Scientist: The target is the phage gp6-like head-tail connector protein from Enterobacterales.

Target sequence: MLALEKVKGQCRIDSDYHGEDDLLTSYIRASYRFVENFTRRKLMETLPADTNPHDFCEGAPLLFDADIETAMLLLIVHWYANREAVVIGESATKMPLAVEELLQPYKVYGL

Starting binder: SPAVEAIVEALAELAEEVRGESVRALRAIARFLEEYIRAVDDPEDREELRSLLREVREMIREN

Backbone model:
């Protein structure tokens, strides 16, 4: 699981400031759900011993690795930077293509 | 702007963290920066983003 303290460090939030902990926890959960929905896989910190790496069916285990972590952190930074309204621009606040492109090789193709 | 400053700081740290681990992650950071540069209106915000983008592109080239 992506640690709250790492996310606070990435967003330049002092470790002793707790006013946004609930918000950031919600973003962590949302990033987890986004990755699972986009890839159509179940995100895991460790893979089951009998995992077949060539079995790309819906719900297949997806290891939480550096690429997945980077994708989730990019999402969280994006949401956090825009948390106070559409300050940057309406079209700029939609899901960054960079995140989807990073996750693309992990996506289950079935349909 | 405070939003752009937060993005730049976060992504600079993230780029340093992944530069020896994943060129794919570095490329994603660069693409993220490119998207923000296109959307941001303020010239100072754009230049801050472009400065980091140049650094990330150097990291990619070095790997």
């Amino acid at each position: 699981m992506l640690a709250l303290e790492k996310v606070k460090g990435q967003c330049r939030i002092d470790s002793d400031y707790h006013g946004e902990d609930d918000l950031l926890t919600s973003y962590i959960r949302a990033s987890y759900r986004f990755v699972e929905n986009f890839t159509r896989r179940k995100l895991m910190e460790t893979l089951p011993a009998d995992t077949n790496p060539h079995d790309f069916c819906e719900g297949a285990p997806l290891l939480f690795d550096a690429d997945i972590e980077t994708a989730m952190l990019l999402l969280i930074v994006h949401w956090y930077a825009n948390r106070e309204a559409v300050v940057i621009g309406e079209s700029a606040t939609k899901m960054p293509l960079a995140v989807e492109e990073l996750l693309q090789p992990y996506k289950v193709y079935g349909l | 702007s405070p939003a752009v400053e937060a993005i730049v700081e976060a992504l600079a740290e993230l780029a340093e963290e992944v530069r020896g681990e994943s060129v794919r992650a570095l490329r994603a950071i660069a693409r993220f920066l490119e998207e923000y540069i296109r959307a941001v209106d303020d010239p100072e915000d754009r230049e801050e983003l472009r400065s980091l983008l140049r650094e990330v592109r150097e990291m990619i080239r070095e790997n």

Every structure and effect here comes from a computed prediction of the interface, not from measurement.

The first step is A3P+E13Q, in binder helix 1. Ala3 rests on target Ala81, and Glu13 grazes target Gly9 and Gln10. Would this change binding?

Colleague: Yes, it is predicted to bind more strongly and becomes the parent, the design that further edits build on. Pro3 makes no lasting contact, Gln13 also brushes target Arg12, and binder Tyr36 loses its hydrogen bonds. These contacts don't explain the gain.

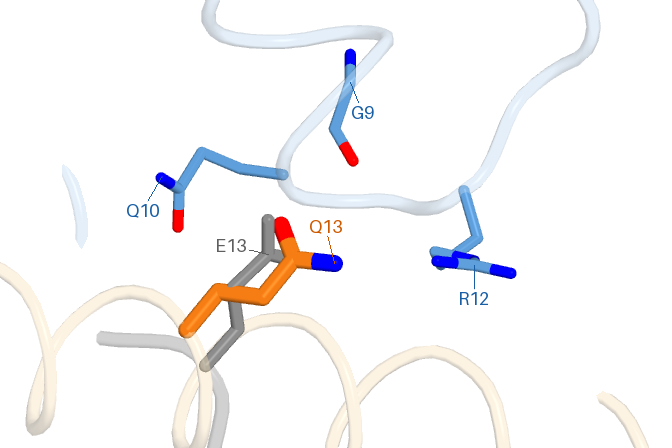
E13Q beside target Gly9, Gln10 and Arg12, with the old side chain gray, the new one orange and target residues blue. These views use one predicted model apiece and draw its polar contacts as dashes; the discussion ignores those that don't recur across predictions.

Scientist: What's the likely effect of V4Q+F32K+A39R? Val4 and Ala39 have no regular partners, while Phe32, in helix 2, lies against target Leu74, Val77, His78 and Pro96.

Colleague: Likely a large loss, and the binder can't be placed reliably. I suspect the charged lysine suits that mostly nonpolar patch poorly, though it isn't tested alone.

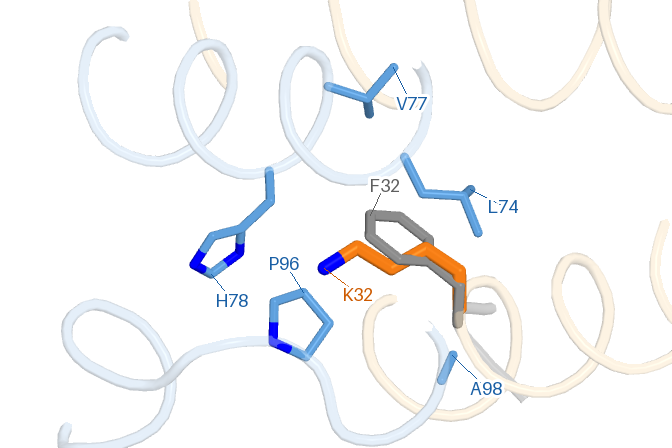
F32K laid onto the parent's pose, with target Leu74, Val77, His78 and Pro96.

Scientist: In helix 2, Ala28 touches target Leu102 and Tyr36 touches target Ala81. Is A28L+Y36F likely to strengthen binding?

Colleague: No, it probably weakens it greatly, and again no dependable pose emerges. Leucine may crowd a spot where alanine fits closely, but the loss of the tyrosine hydroxyl could contribute.

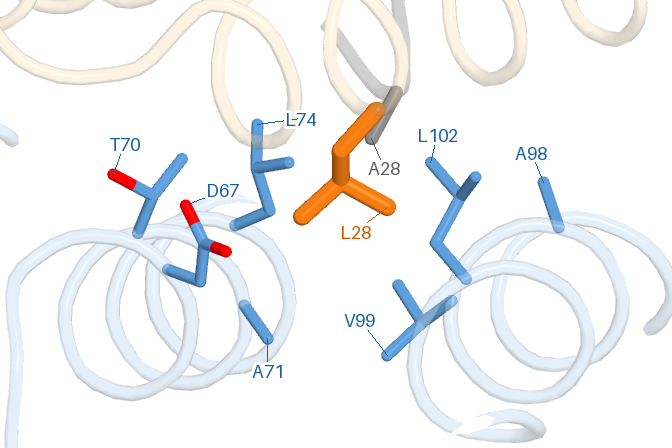
A28L among target Thr70, Leu74, Ala98 and Leu102.

Scientist: Glu9 forms a salt bridge with target Arg12, and Gln13 skims target Gly9, Gln10 and Arg12. Is E9Q+Q13D a stronger binder than the parent?

Colleague: No, it is predicted to be equivalent, so the parent stays. Gln9 gives up the bridge and only grazes target Gln10, to which Asp13 hydrogen-bonds. One polar contact may offset the other, or neither may matter much.

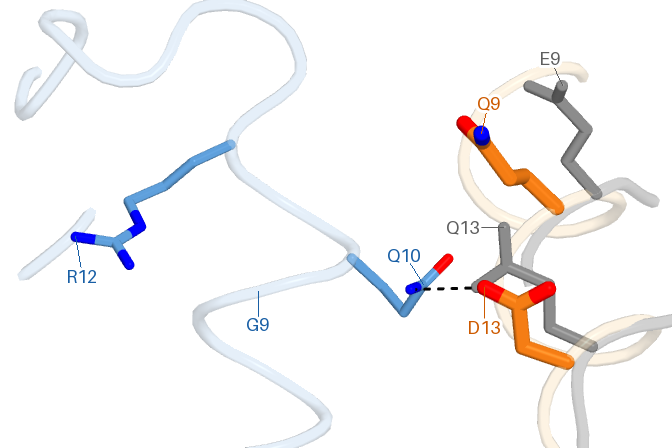
E9Q+Q13D near target Gly9, Gln10 and Arg12.

Scientist: Ala6, in helix 1, hardly reaches target Gln10 and Cys11. Can you tell me whether A6F improves or worsens binding?

Colleague: It improves predicted binding and is carried forward. Phe6 nestles against target Cys11, Val77, Tyr80 and Ala81, and binder Leu11 regains contact with target Leu74. This edit stands alone, so the credit is its own: the ring probably covers a hydrophobic surface that alanine leaves open.

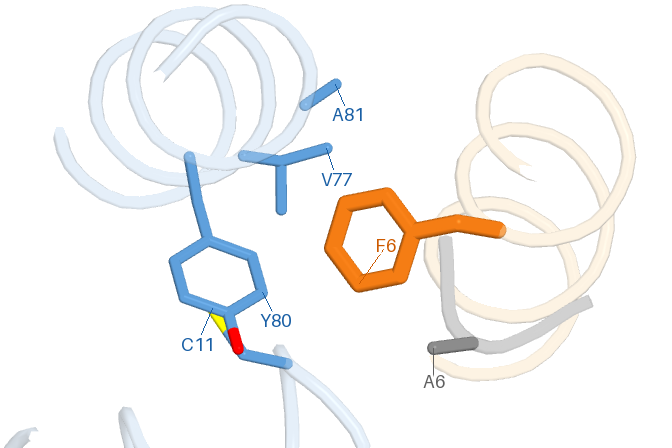
A6F with target Cys11, Val77, Tyr80 and Ala81.

Scientist: What affinity change is expected for A25Y+E35Y+Y36S? Ala25 sits on target Thr70. Glu35 lies against target Pro96 and Leu97 and hydrogen-bonds to the backbone of Leu97 and Ala98. Tyr36 now hydrogen-bonds to target His78 and Asn82.

Colleague: A large predicted decrease, with no trustworthy pose. Tyrosine can't mimic a carboxylate accepting bonds from backbone amides, and serine is probably too short to replace Tyr36. Added bulk at 25 could also be involved.

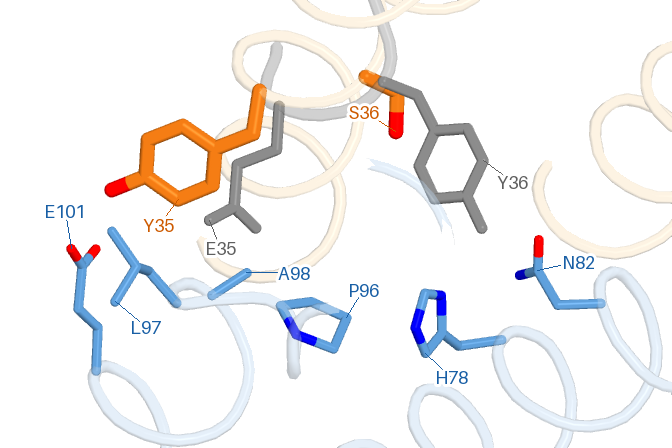
E35Y and Y36S laid onto the parent's pose, with target His78, Asn82, Pro96, Leu97 and Ala98.

Scientist: Glu17 pairs with target Lys6. Arg24 pairs with target Asp67, hydrogen-bonds to the target's Leu102 backbone and leans on Leu102 and Pro105. Phe32 covers target Leu74, His78 and Pro96. Would E17D+R24K+F32L bind any differently?

Colleague: Yes, far more weakly in the prediction. The shorter Asp17 loses its salt bridge, Lys24 keeps Asp67 but drops the backbone bond, and Leu32 retains only Pro96. Each swap looks conservative, yet each sheds contacts, so the loss may be shared.

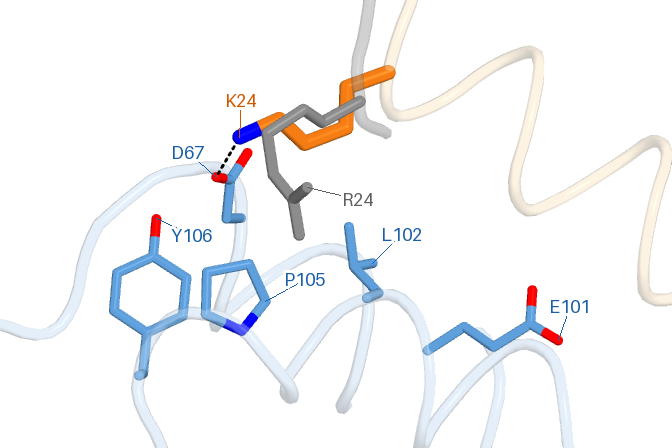
R24K with target Asp67, Leu102 and Pro105.

Scientist: What's the likely effect of R24K+Y36H? Arg24 links target Asp67 and Leu102, and Tyr36 bonds to target His78 and Asn82.

Colleague: Likely a large loss. Lys24 merely rests on Leu102, and His36 just brushes target His78 and Ala81. Arginine's branched tip can bond to several partners at once, which may be why lysine substitutes poorly, but neither lysine variant isolates that edit.

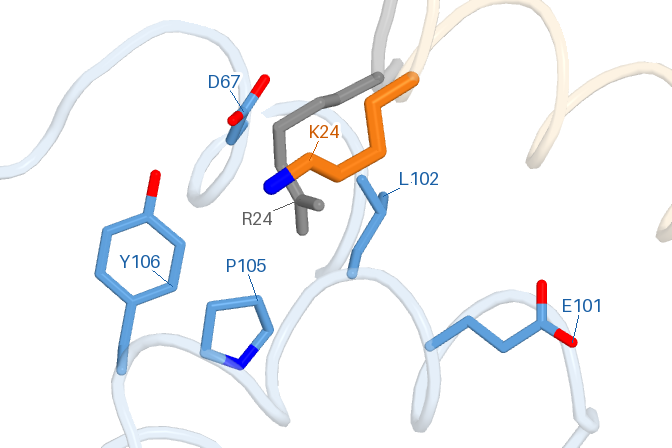
R24K near target Asp67, Glu101, Leu102 and Pro105.

Scientist: Leu11 contacts target Leu74, Glu21 grazes target Ala66, and Phe32 sits on target Leu74, His78 and Pro96. Is L11T+E21K+F32M likely to strengthen binding?

Colleague: No, it probably weakens it sharply. Thr11 and Lys21 have no stable partners, and binder Tyr36 loses its bond to target Asn82. Met32 keeps all three neighbours, so the cause could be a looser fit there or the smaller, more polar threonine at 11.

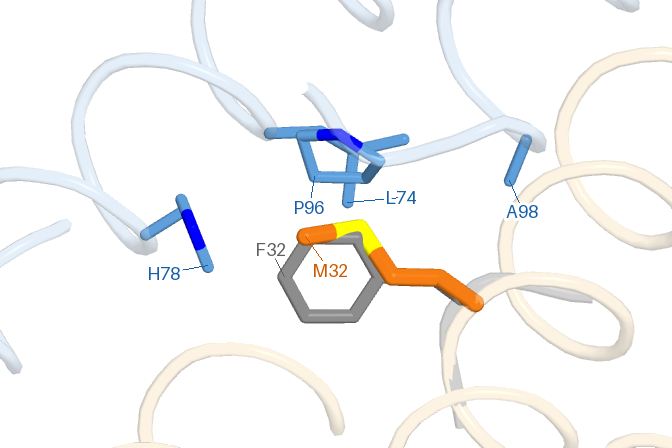
F32M with target Leu74, His78, Pro96 and Ala98.

Scientist: Is E17D+A28L+R31E a stronger binder? Glu17 pairs with target Lys6, Ala28 touches target Leu102, and Arg31 lies on target Ala98 while pairing with Glu101.

Colleague: No, it is predicted to be much weaker. Both salt bridges go, and Glu31 puts a negative charge near Glu101. Leu28 adds target Leu74 and Ala98, but binder Phe32 and Glu35 come off target Pro96, suggesting that its bulk displaces helix 2.

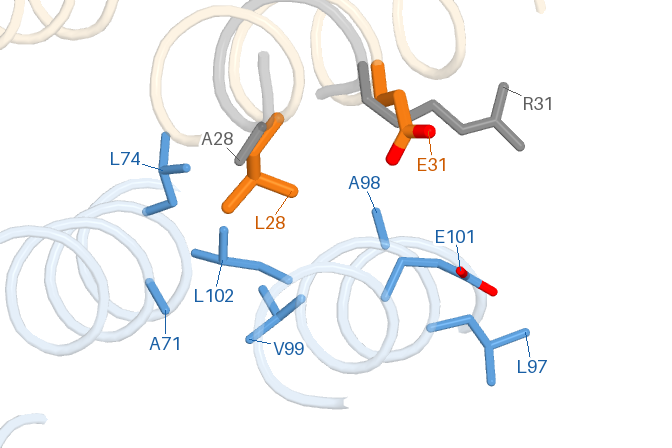
A28L and R31E among target Leu74, Ala98, Glu101 and Leu102.

Scientist: Does E9Q+F32L+E35I improve or worsen binding? Glu9 pairs with target Arg12, Phe32 occupies the target's Leu74 and His78 patch, and Glu35 holds the target's Leu97 and Ala98 backbone.

Colleague: It worsens predicted binding. Gln9 still hydrogen-bonds to Arg12, but Leu32 moves to target Met95 and Ala98, and Ile35 to target Ser91 and Lys94. Binder Arg24 also loses its salt bridge. E9Q appeared in a neutral step, so I suspect the helix 2 edits, especially as isoleucine's side chain can't hydrogen-bond.

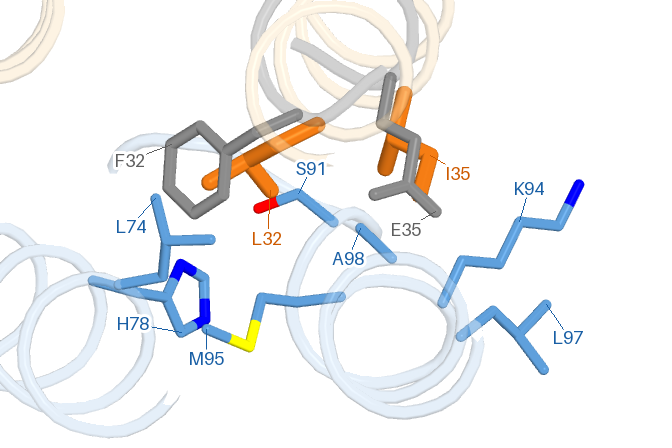
E35I and F32L with target Leu74, Ser91, Lys94, Met95 and Ala98.

Scientist: What affinity change is expected for L14I+E17R+A28V? Leu14 rests on target Leu73 and Leu74, Glu17 pairs with target Lys6, and Ala28 meets target Leu102.

Colleague: A large predicted decrease. Ile14 keeps both leucines. Arg17 finds target Glu69 and Thr70 but brings positive charge close to Lys6. Val28 adds target Ala98 and Glu101, while binder Phe32 again leaves Pro96. Charge repulsion and crowding at 28 are both plausible causes.

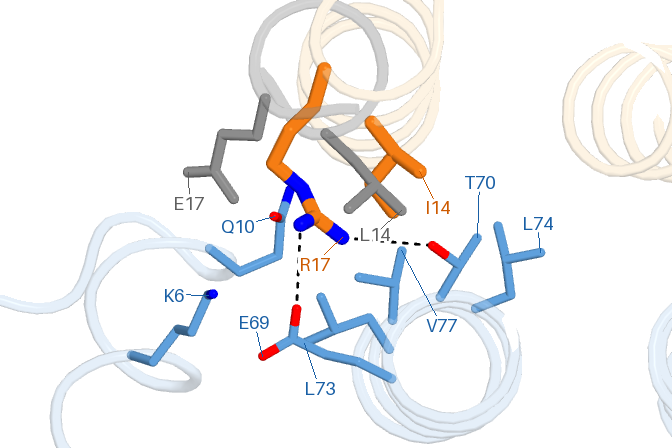
L14I and E17R with target Lys6, Glu69, Thr70, Leu73 and Leu74.

Scientist: Would E17V+Y36F bind any differently? It changes the partner of target Lys6 and the partner of target His78 and Asn82.

Colleague: No, essentially no differently in the prediction, and the parent stays. The pose shifts, with Val17 on target Leu2 and Phe36 on target Ala81, Val86 and Val87. New nonpolar contacts may compensate for the lost polar ones. It also makes A28L the likelier culprit in the earlier A28L+Y36F step.

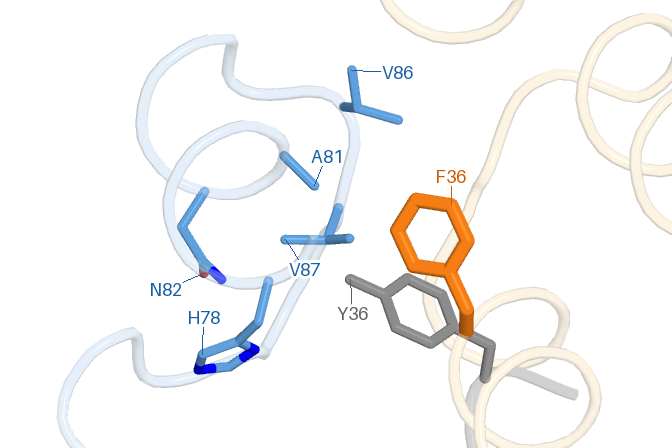
Y36F with target His78, Ala81, Asn82, Val86 and Val87.

Scientist: What's the likely effect of A10S+A25L+R31L? Ala10 touches target Val77 and bonds through its backbone to target Gln10. Ala25 sits on target Thr70, and Arg31 contacts target Ala98 and Glu101.

Colleague: Likely a gain, and this becomes the parent. Ser10 keeps those contacts and adds hydrogen bonds to Gln10's side chain and backbone. Leu25 reaches target Ala66 and Asp67, while Leu31 trades the salt bridge for packing against target Leu97, Ala98 and Glu101. The small hydroxyl and broader nonpolar coverage could both help, but their shares can't be separated.

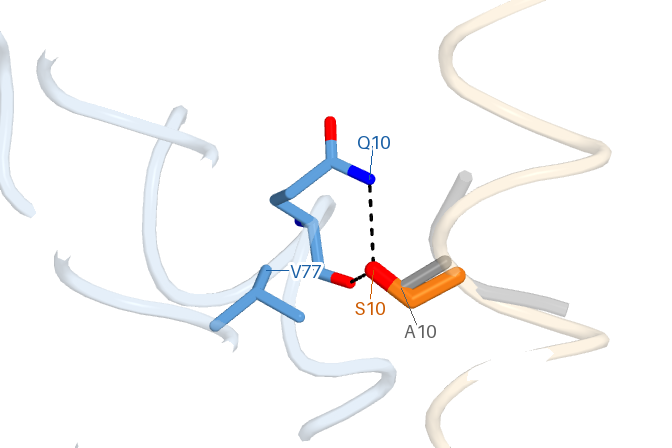
A10S with target Gln10 and Val77.

Scientist: Leu14, in helix 1, now lies against target Gln10 and Leu74. Is L14F likely to strengthen binding?

Colleague: No, it probably weakens it. Phe14 adds target Leu73 and Val77, but binder Glu9 loses target Arg12, and Ser10 loses its backbone bond to Gln10. The ring seems too large here, nudging its neighbours out of place despite touching more of the target.

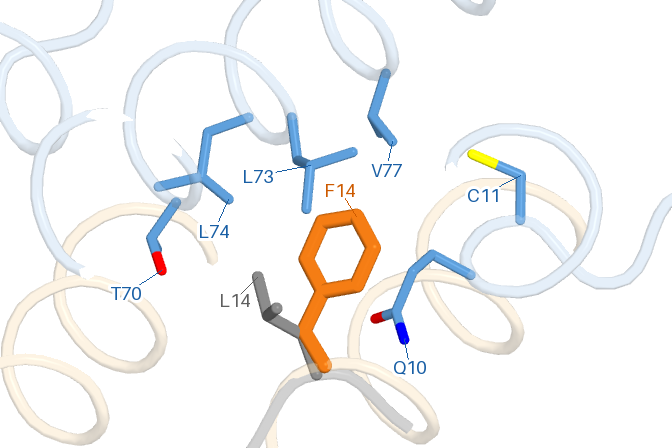
L14F among target Gln10, Leu73, Leu74 and Val77.

Scientist: Is F6I+E9W+L31V a stronger binder? Phe6 covers target Cys11, Val77, Tyr80 and Ala81, Glu9 pairs with target Arg12, and Leu31 rests on target Leu97, Ala98 and Glu101.

Colleague: No, it is predicted to be equivalent and isn't kept. Ile6 holds only Tyr80, Trp9 lies against Arg12 and bonds to the target's Gly9 backbone, and Val31 keeps all three partners. Tryptophan, along with binder Ile7 reaching Val77, may make up for the smaller residue at 6.

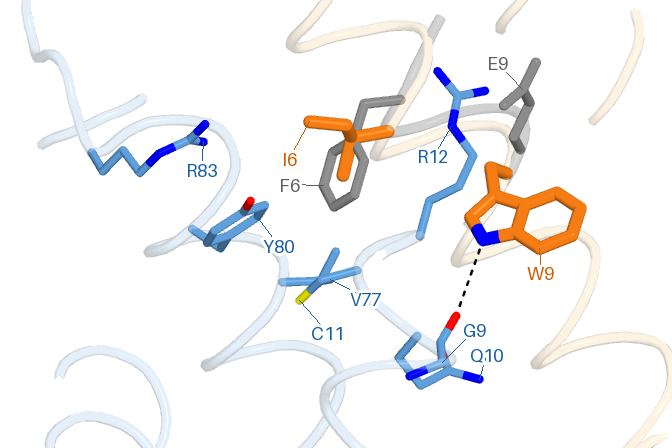
F6I and E9W with target Gly9, Cys11, Arg12, Val77 and Tyr80.

Scientist: Does F6K+E17W+E21L improve or worsen binding? Phe6 sits on the target's Val77 and Tyr80 patch, Glu17 pairs with target Lys6, and Glu21 grazes target Ala66.

Colleague: It worsens predicted binding, so the parent stays. The new lysine only skims target Gln10, Cys11 and Tyr80. Trp17 moves onto target Ala66 and Glu69, and Leu21 still hardly reaches Ala66. Given the gain from A6F alone, losing that hydrophobic cover is my main suspect.

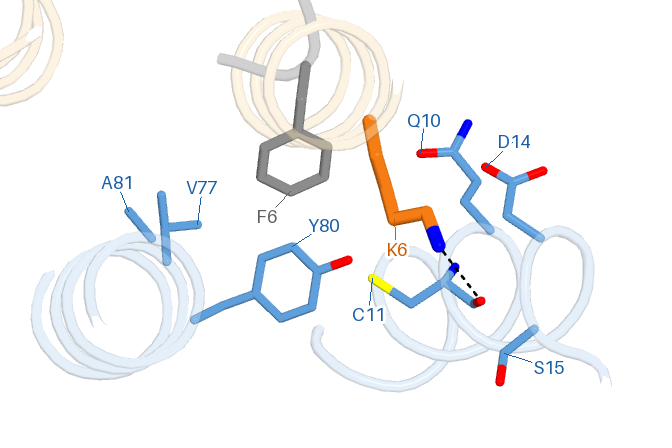
F6K near target Gln10, Cys11, Val77, Tyr80 and Ala81.

Scientist: Which design comes out best overall?

Colleague: The one carrying A3P+A6F+A10S+E13Q+A25L+R31L. It has a confidently modelled interface and is predicted to bind far better than the starting design.

Final binder: SPPVEFIVESLAQLAEEVRGESVRLLRAIALFLEEYIRAVDDPEDREELRSLLREVREMIREN

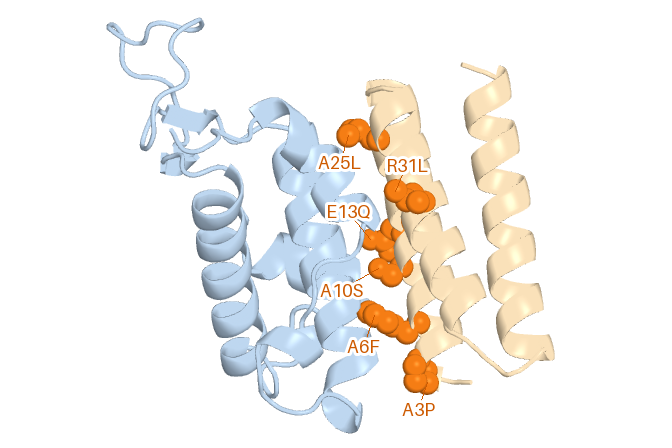
The final complex, with the target pale blue, the binder pale orange and side chains that differ from the start as orange spheres.

Scientist: So what does this target want from a binder?

Colleague: On binder helix 1, the predictions favor a hydrophobic residue at 6, with phenylalanine best supported, to cover target Cys11, Val77, Tyr80 and Ala81. They also favor a small hydrogen-bonding residue at 10 for target Gln10, and leucine rather than phenylalanine at 14. The salt bridges from 9 and 17 appear replaceable.

On helix 2, they favor Arg24 for target Asp67 and the Leu102 backbone, a small Ala28 against Leu102, Phe32 over target Leu74, His78 and Pro96, and Glu35 for the target's Leu97 and Ala98 backbone. Leucine suits 25, and leucine or valine suits 31. Position 36 seems to want a large aromatic, with tyrosine preserving the bonds to target His78 and Asn82.

The predictions argue against lysine at 6 or 32, extra bulk at 28, like charges facing target Lys6 or Glu101, and even mild substitutions at 24 and 32. Only the effects of A6F and L14F are isolated, so the rest is inferred from combined edits.